Target, a RidA family protein: MAKRKSIHIEGMEHGAPIPNGVVVGNMIFSSAISGKDVKTGVLSDDPVEQAQAMFHNLRLFMEKAGGTPDNIAHMKVYLKDEKYRDAVNKLWLEMFPDEHDRPARHALKVELRGKVLFQIEVVAVL

Starting antibody Fv, with heavy and light chains each numbered sequentially: VH: QVQLQESGPGLVKPSQTLSLTCSFSGFSLTSRVDAVGWIRQPSGKGLEWLAHIEGSSITRYNPSLKSRLTISKDTSKNQVSLKITSVTAADTAVYFCAHASIFTDYLKYWGQGTLVTVSS VL: DIQMTQSTSSLSASVGDRVTITCRASQSVRNKGNWYQQKPGKAVKLLIYYAKKLESGVPSRFSGSGSGTDYTLTISSLQQEDFATYFCQQTGRGPYTFGQGTKLEIK

Every structure here is a computed model of target and binder together, so the binding outcomes are predictions rather than measurements.

## Round 1: heavy Arg60

Q: What does the charge reversal p.Arg60Asp do in heavy CDR-H2?

A: It is predicted to bind worse, so the starting design remains the template. Heavy Arg60 forms a salt bridge with target Glu63, despite lying near the like-charged target Arg59. With aspartate, the binder cannot be placed reliably. Losing the bridge and bringing an acid toward Glu63 is a plausible cause.

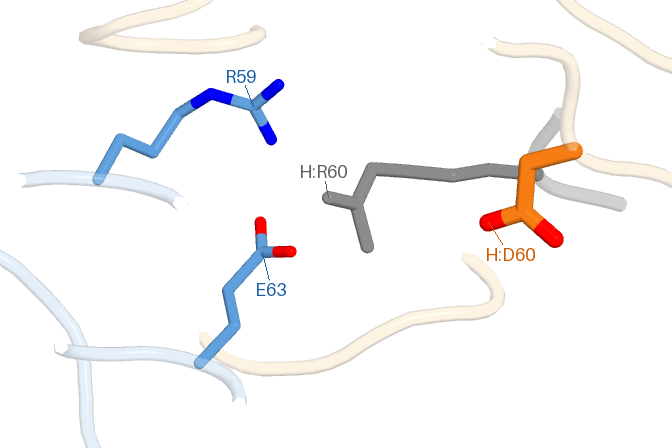
Heavy p.Arg60Asp beside target Arg59 and Glu63, with the old side chain gray, the new one orange and target residues blue. Throughout, dashed lines are the polar contacts of just the one model drawn; the text counts only contacts that most of the models share.

## Round 2: light Lys53

Q: How does p.Lys53Trp fare in light CDR-L2?

A: It ranks about level with the template and is not kept. Lysine only grazes target Pro97, while tryptophan rests against target Asp98. The larger side chain finds a contact on this loop, but without evident benefit.

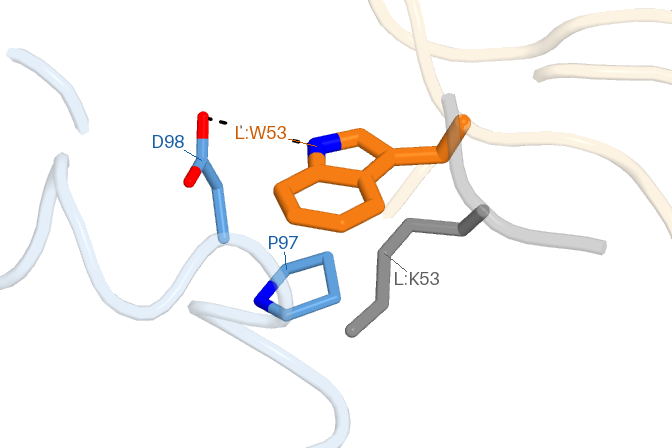
Light p.Lys53Trp with target Pro97 and Asp98.

## Round 3: light Tyr49

Q: What follows from p.Tyr49Asp in the light framework?

A: Predicted affinity is essentially unchanged, and the template stays. Neither tyrosine nor aspartate holds a consistent contact with the target at this stage, which probably explains why such a large chemical change matters so little.

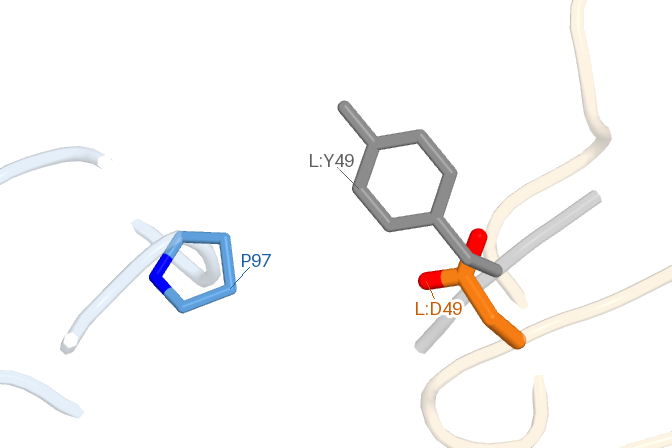
Light p.Tyr49Asp with target Pro97.

## Round 4: light Tyr50

Q: What does a larger aromatic, p.Tyr50Trp, do in light CDR-L2?

A: The variant is expected to bind about equally well, so tyrosine stays. Tyrosine lies against target Pro97, whereas tryptophan meets target Asp70. Elsewhere, heavy Ser31 gains a hydrogen bond to target Gln52, heavy Val33 reaches target Leu91, and light Lys53 replaces light Arg30 in a salt bridge with target Asp101. These rearrangements appear to balance out.

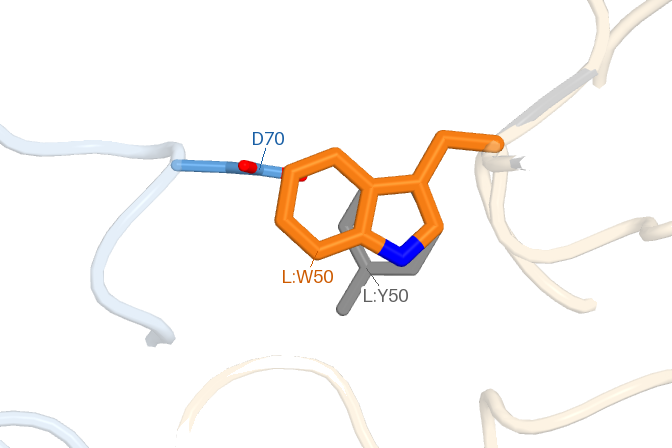
Light p.Tyr50Trp with target Asp70, the old binder superimposed on the new pose.

## Round 5: heavy Phe103

Q: What happens with p.Phe103Leu in heavy CDR-H3?

A: Predicted affinity increases greatly, and this becomes the template. Both side chains nestle against target Phe55, Leu91, Glu94 and Met95, a largely hydrophobic helical patch. The differences lie around them: heavy Ser101 gains a hydrogen bond to target Glu94, heavy Thr104 settles against that same residue, and light Tyr96 hydrogen-bonds to target Arg59, which loses its salt bridge with heavy Glu54. The smaller leucine may let the loop seat more closely while preserving hydrophobic contact.

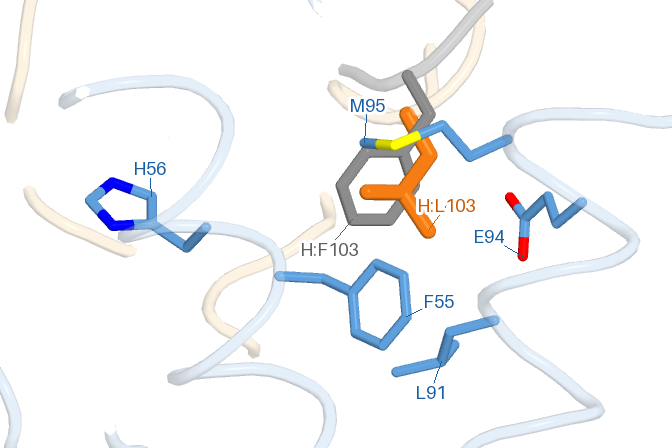
Heavy p.Phe103Leu with target Phe55, His56, Leu91, Glu94 and Met95.

## Round 6: heavy Ser31

Q: How does p.Ser31Asn in heavy CDR-H1 compare with the template?

A: It ranks about the same and is set aside. Serine and asparagine both merely brush target Gln52, so the longer polar side chain adds no firm interaction.

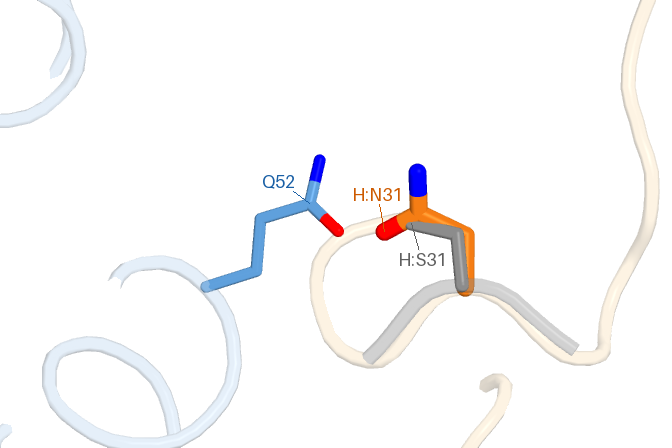
Heavy p.Ser31Asn with target Gln52.

## Round 7: light Arg30

Q: What is the effect of p.Arg30Tyr in light CDR-L1?

A: The variant is expected to be a far weaker binder, and arginine is retained. Light Arg30 lies along target Asp70, hydrogen-bonds to its backbone and forms a salt bridge with target Asp101. The tyrosine variant yields no dependable model of the complex. A neutral, rigid ring probably cannot replace a flexible positive side chain between these acids.

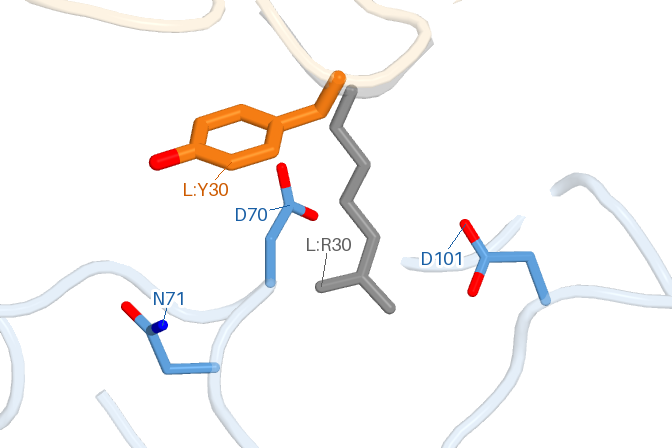
Light p.Arg30Tyr with target Asp70, Asn71 and Asp101, the variant superimposed on the earlier design's pose.

## Round 8: heavy Ile102

Q: What comes of placing an acid in heavy CDR-H3 with p.Ile102Glu?

A: Predicted affinity decreases sharply, so the mutation is dropped. Isoleucine presses against target His56 and Arg59, and its backbone hydrogen-bonds to Arg59. Glutamate might look like a partner for that arginine, but the variant's placement is uncertain. The site seems to need nonpolar packing more than an opposite charge.

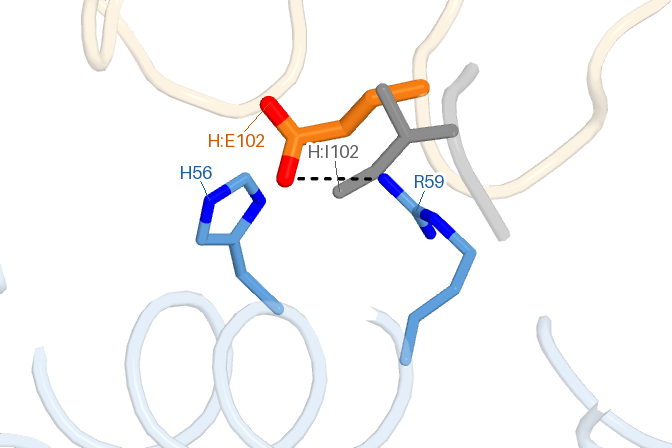
Heavy p.Ile102Glu with target His56 and Arg59.

## Round 9: light Lys32

Q: What does exchanging one base for another, p.Lys32Arg, do in light CDR-L1?

A: It is predicted to bind better and is carried forward. Arginine keeps lysine's salt bridge with target Asp70, adds packing there and hydrogen-bonds to the backbone of target Met95. Light Tyr50 also gains contact with target Asp98 and a hydrogen bond to target Asp101. Arginine's broad guanidinium group likely helps by serving two partners at once.

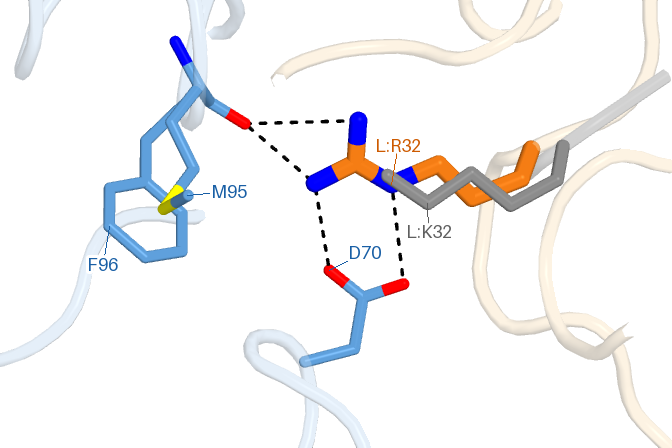
Light p.Lys32Arg with target Asp70, Met95 and Phe96.

## Round 10: light Tyr50

Q: How does a smaller ring, p.Tyr50His, fare in light CDR-L2?

A: It ranks worse, leaving the template unchanged. Tyrosine now rests on target Pro97 and Asp98 and hydrogen-bonds to Asp101, while histidine only skims target Asp70. New packing appears elsewhere, at target Lys39, Thr68 and Leu91. However, heavy Ser56 and light Arg30 lose their respective hydrogen bonds to target His56 and the Asp70 backbone, and heavy Thr104 leaves target Glu94. Since tryptophan is tolerated in an earlier template, ring size may matter here.

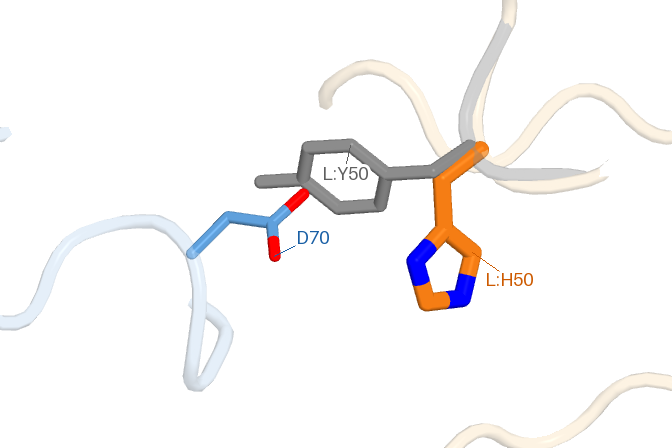
Light p.Tyr50His with target Asp70, the old binder superimposed on the new pose.

## Round 11: light Tyr96

Q: What results from p.Tyr96Leu in light CDR-L3?

A: Predicted affinity holds roughly steady, and the mutation is not adopted. Tyrosine hydrogen-bonds to target Arg59, whereas leucine makes no lasting target contact. That bond appears dispensable, perhaps because heavy Ile102 also engages Arg59.

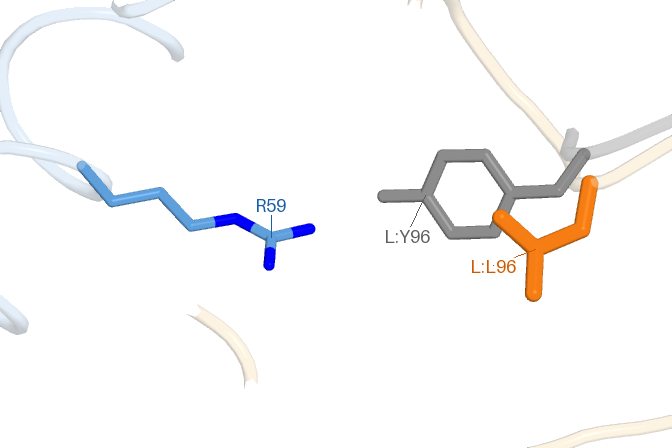
Light p.Tyr96Leu with target Arg59.

## Round 12: light Gly92

Q: What does adding a side chain with p.Gly92Leu do in light CDR-L3?

A: The variant is expected to be a stronger binder and becomes the template. Glycine scarcely reaches target Thr68, but leucine fits against both Thr68 and Asp70. Light Arg30 also trades its hydrogen bond to the target Asp70 backbone for a salt bridge with that residue. Leucine probably fills space that glycine leaves empty.

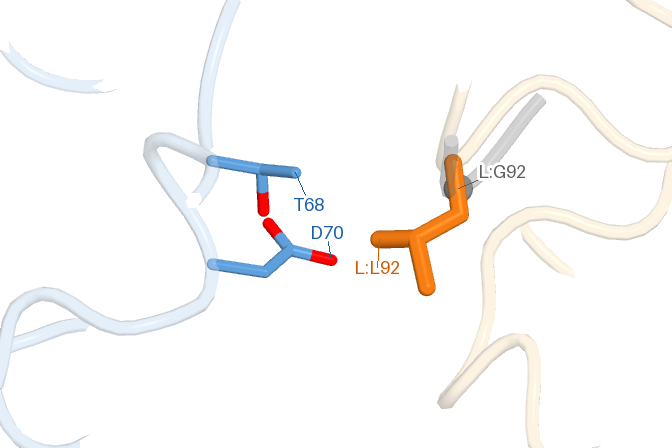
Light p.Gly92Leu with target Thr68 and Asp70.

## Round 13: light Arg30

Q: How does p.Arg30Asn perform in light CDR-L1?

A: It is predicted to bind worse, so arginine stays. Arginine's salt bridges with target Asp70 and Asp101 give way to hydrogen bonds from asparagine. Light Asn31 loses its hydrogen bond to target Asp101, although light Lys53 gains contact with target Pro97. Together with the tyrosine result, this suggests that positive charge matters at light position 30.

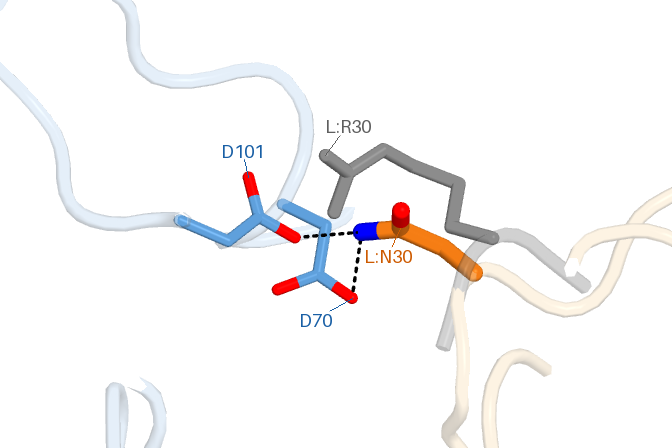
Light p.Arg30Asn with target Asp70 and Asp101.

## Round 14: heavy Arg32

Q: What happens when p.Arg32Leu removes a charge from heavy CDR-H1?

A: The ranking hardly moves, and the template is retained. Arginine forms a salt bridge with target Asp37 and lies against Gln52 and Ala53. Leucine instead contacts target Asp37, Ala53 and His56, while heavy Ser31 loses a hydrogen bond to target Gln52. Nonpolar packing may offset the lost polar interactions.

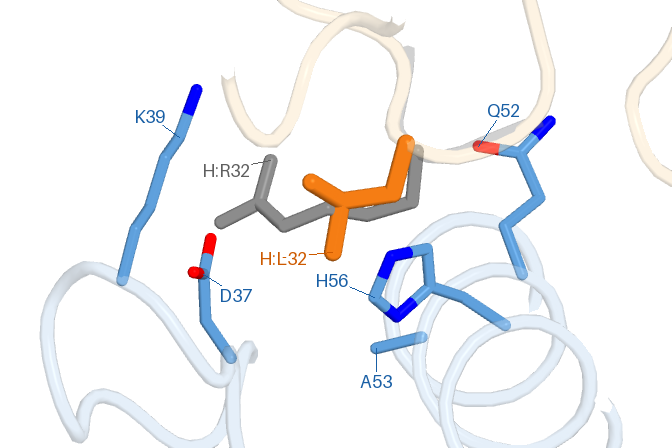
Heavy p.Arg32Leu with target Asp37, Lys39, Gln52, Ala53 and His56.

## Round 15: heavy Ser31

Q: What does p.Ser31Asn in heavy CDR-H1 do on the current template?

A: Again it is predicted to bind about as well, and serine stays. Serine now hydrogen-bonds to target Gln52, while asparagine simply leans against it. The two contacts seem to be of similar value.

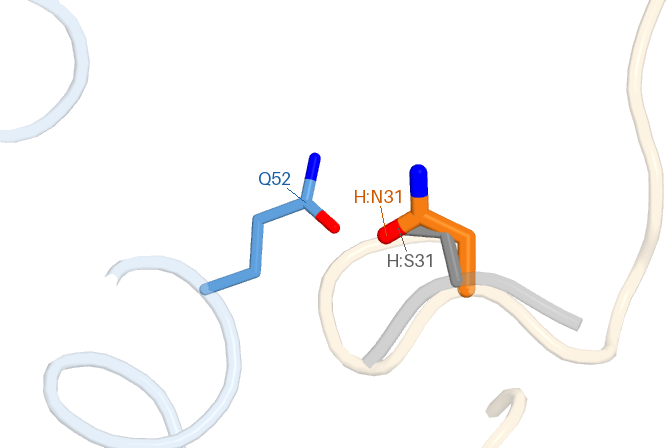
Heavy p.Ser31Asn with target Gln52.

## Round 16: light Asn31

Q: What follows from turning an amide into an acid, p.Asn31Asp, in light CDR-L1?

A: The variant ranks far worse and is discarded. Asparagine hydrogen-bonds to target Asp101, whereas aspartate puts a negative charge near both Asp98 and Asp101. Light Tyr50 loses its packing and hydrogen bond with those acids, and light Arg32 loses its bond to the target Met95 backbone. New contacts from light Arg30 to the target Asp70 backbone and light Lys53 to target Pro97 do not compensate. With size nearly unchanged, repulsion is the likely cause.

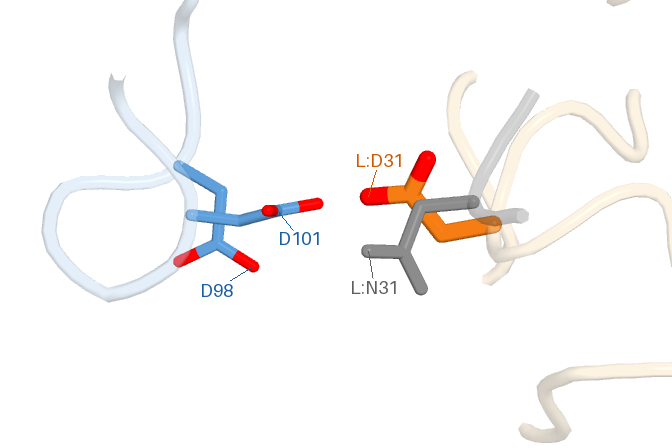
Light p.Asn31Asp with target Asp98 and Asp101.

## The resulting design

The best design carries heavy p.Phe103Leu, light p.Lys32Arg and light p.Gly92Leu. It is predicted to bind far better than the start, with a confidently modeled interface.

Final sequence: VH: QVQLQESGPGLVKPSQTLSLTCSFSGFSLTSRVDAVGWIRQPSGKGLEWLAHIEGSSITRYNPSLKSRLTISKDTSKNQVSLKITSVTAADTAVYFCAHASILTDYLKYWGQGTLVTVSS VL: DIQMTQSTSSLSASVGDRVTITCRASQSVRNRGNWYQQKPGKAVKLLIYYAKKLESGVPSRFSGSGSGTDYTLTISSLQQEDFATYFCQQTLRGPYTFGQGTKLEIK

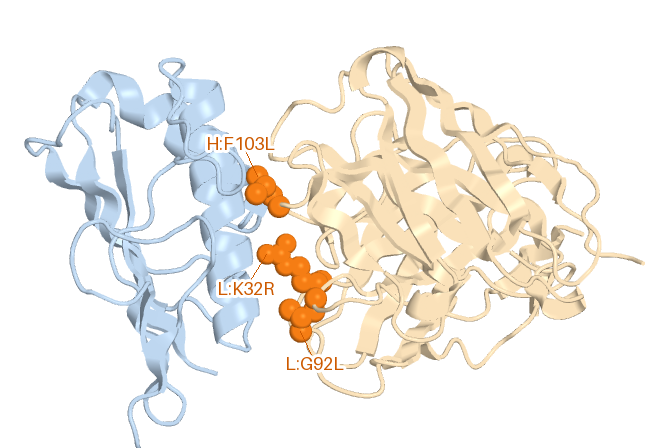
The whole final complex, with the target pale blue, the binder pale orange and side chains that differ from the start as orange spheres.

## What this target wants

At the target's acidic loops, around Asp70, Asp98 and Asp101, the predictions favor positive charges and hydrogen-bond donors: arginine at light positions 30 and 32, with neutral asparagine between them. They also favor a large aromatic at light 50, and leucine at light 92 to cover target Thr68 and Asp70.

On the target's helices, they favor aliphatic side chains in heavy CDR-H3: Ile102 against target His56 and Arg59, and Leu103 against target Leu91, Glu94 and Met95. At heavy 60, facing target Glu63, arginine is preferred over aspartate. Heavy 31 and 32 and light 49, 53 and 96 tolerate the substitutions tried, without gain.

The predictions argue against acids at light 31, heavy 60 and heavy 102, against histidine at light 50, and against giving up the positive charge at light 30.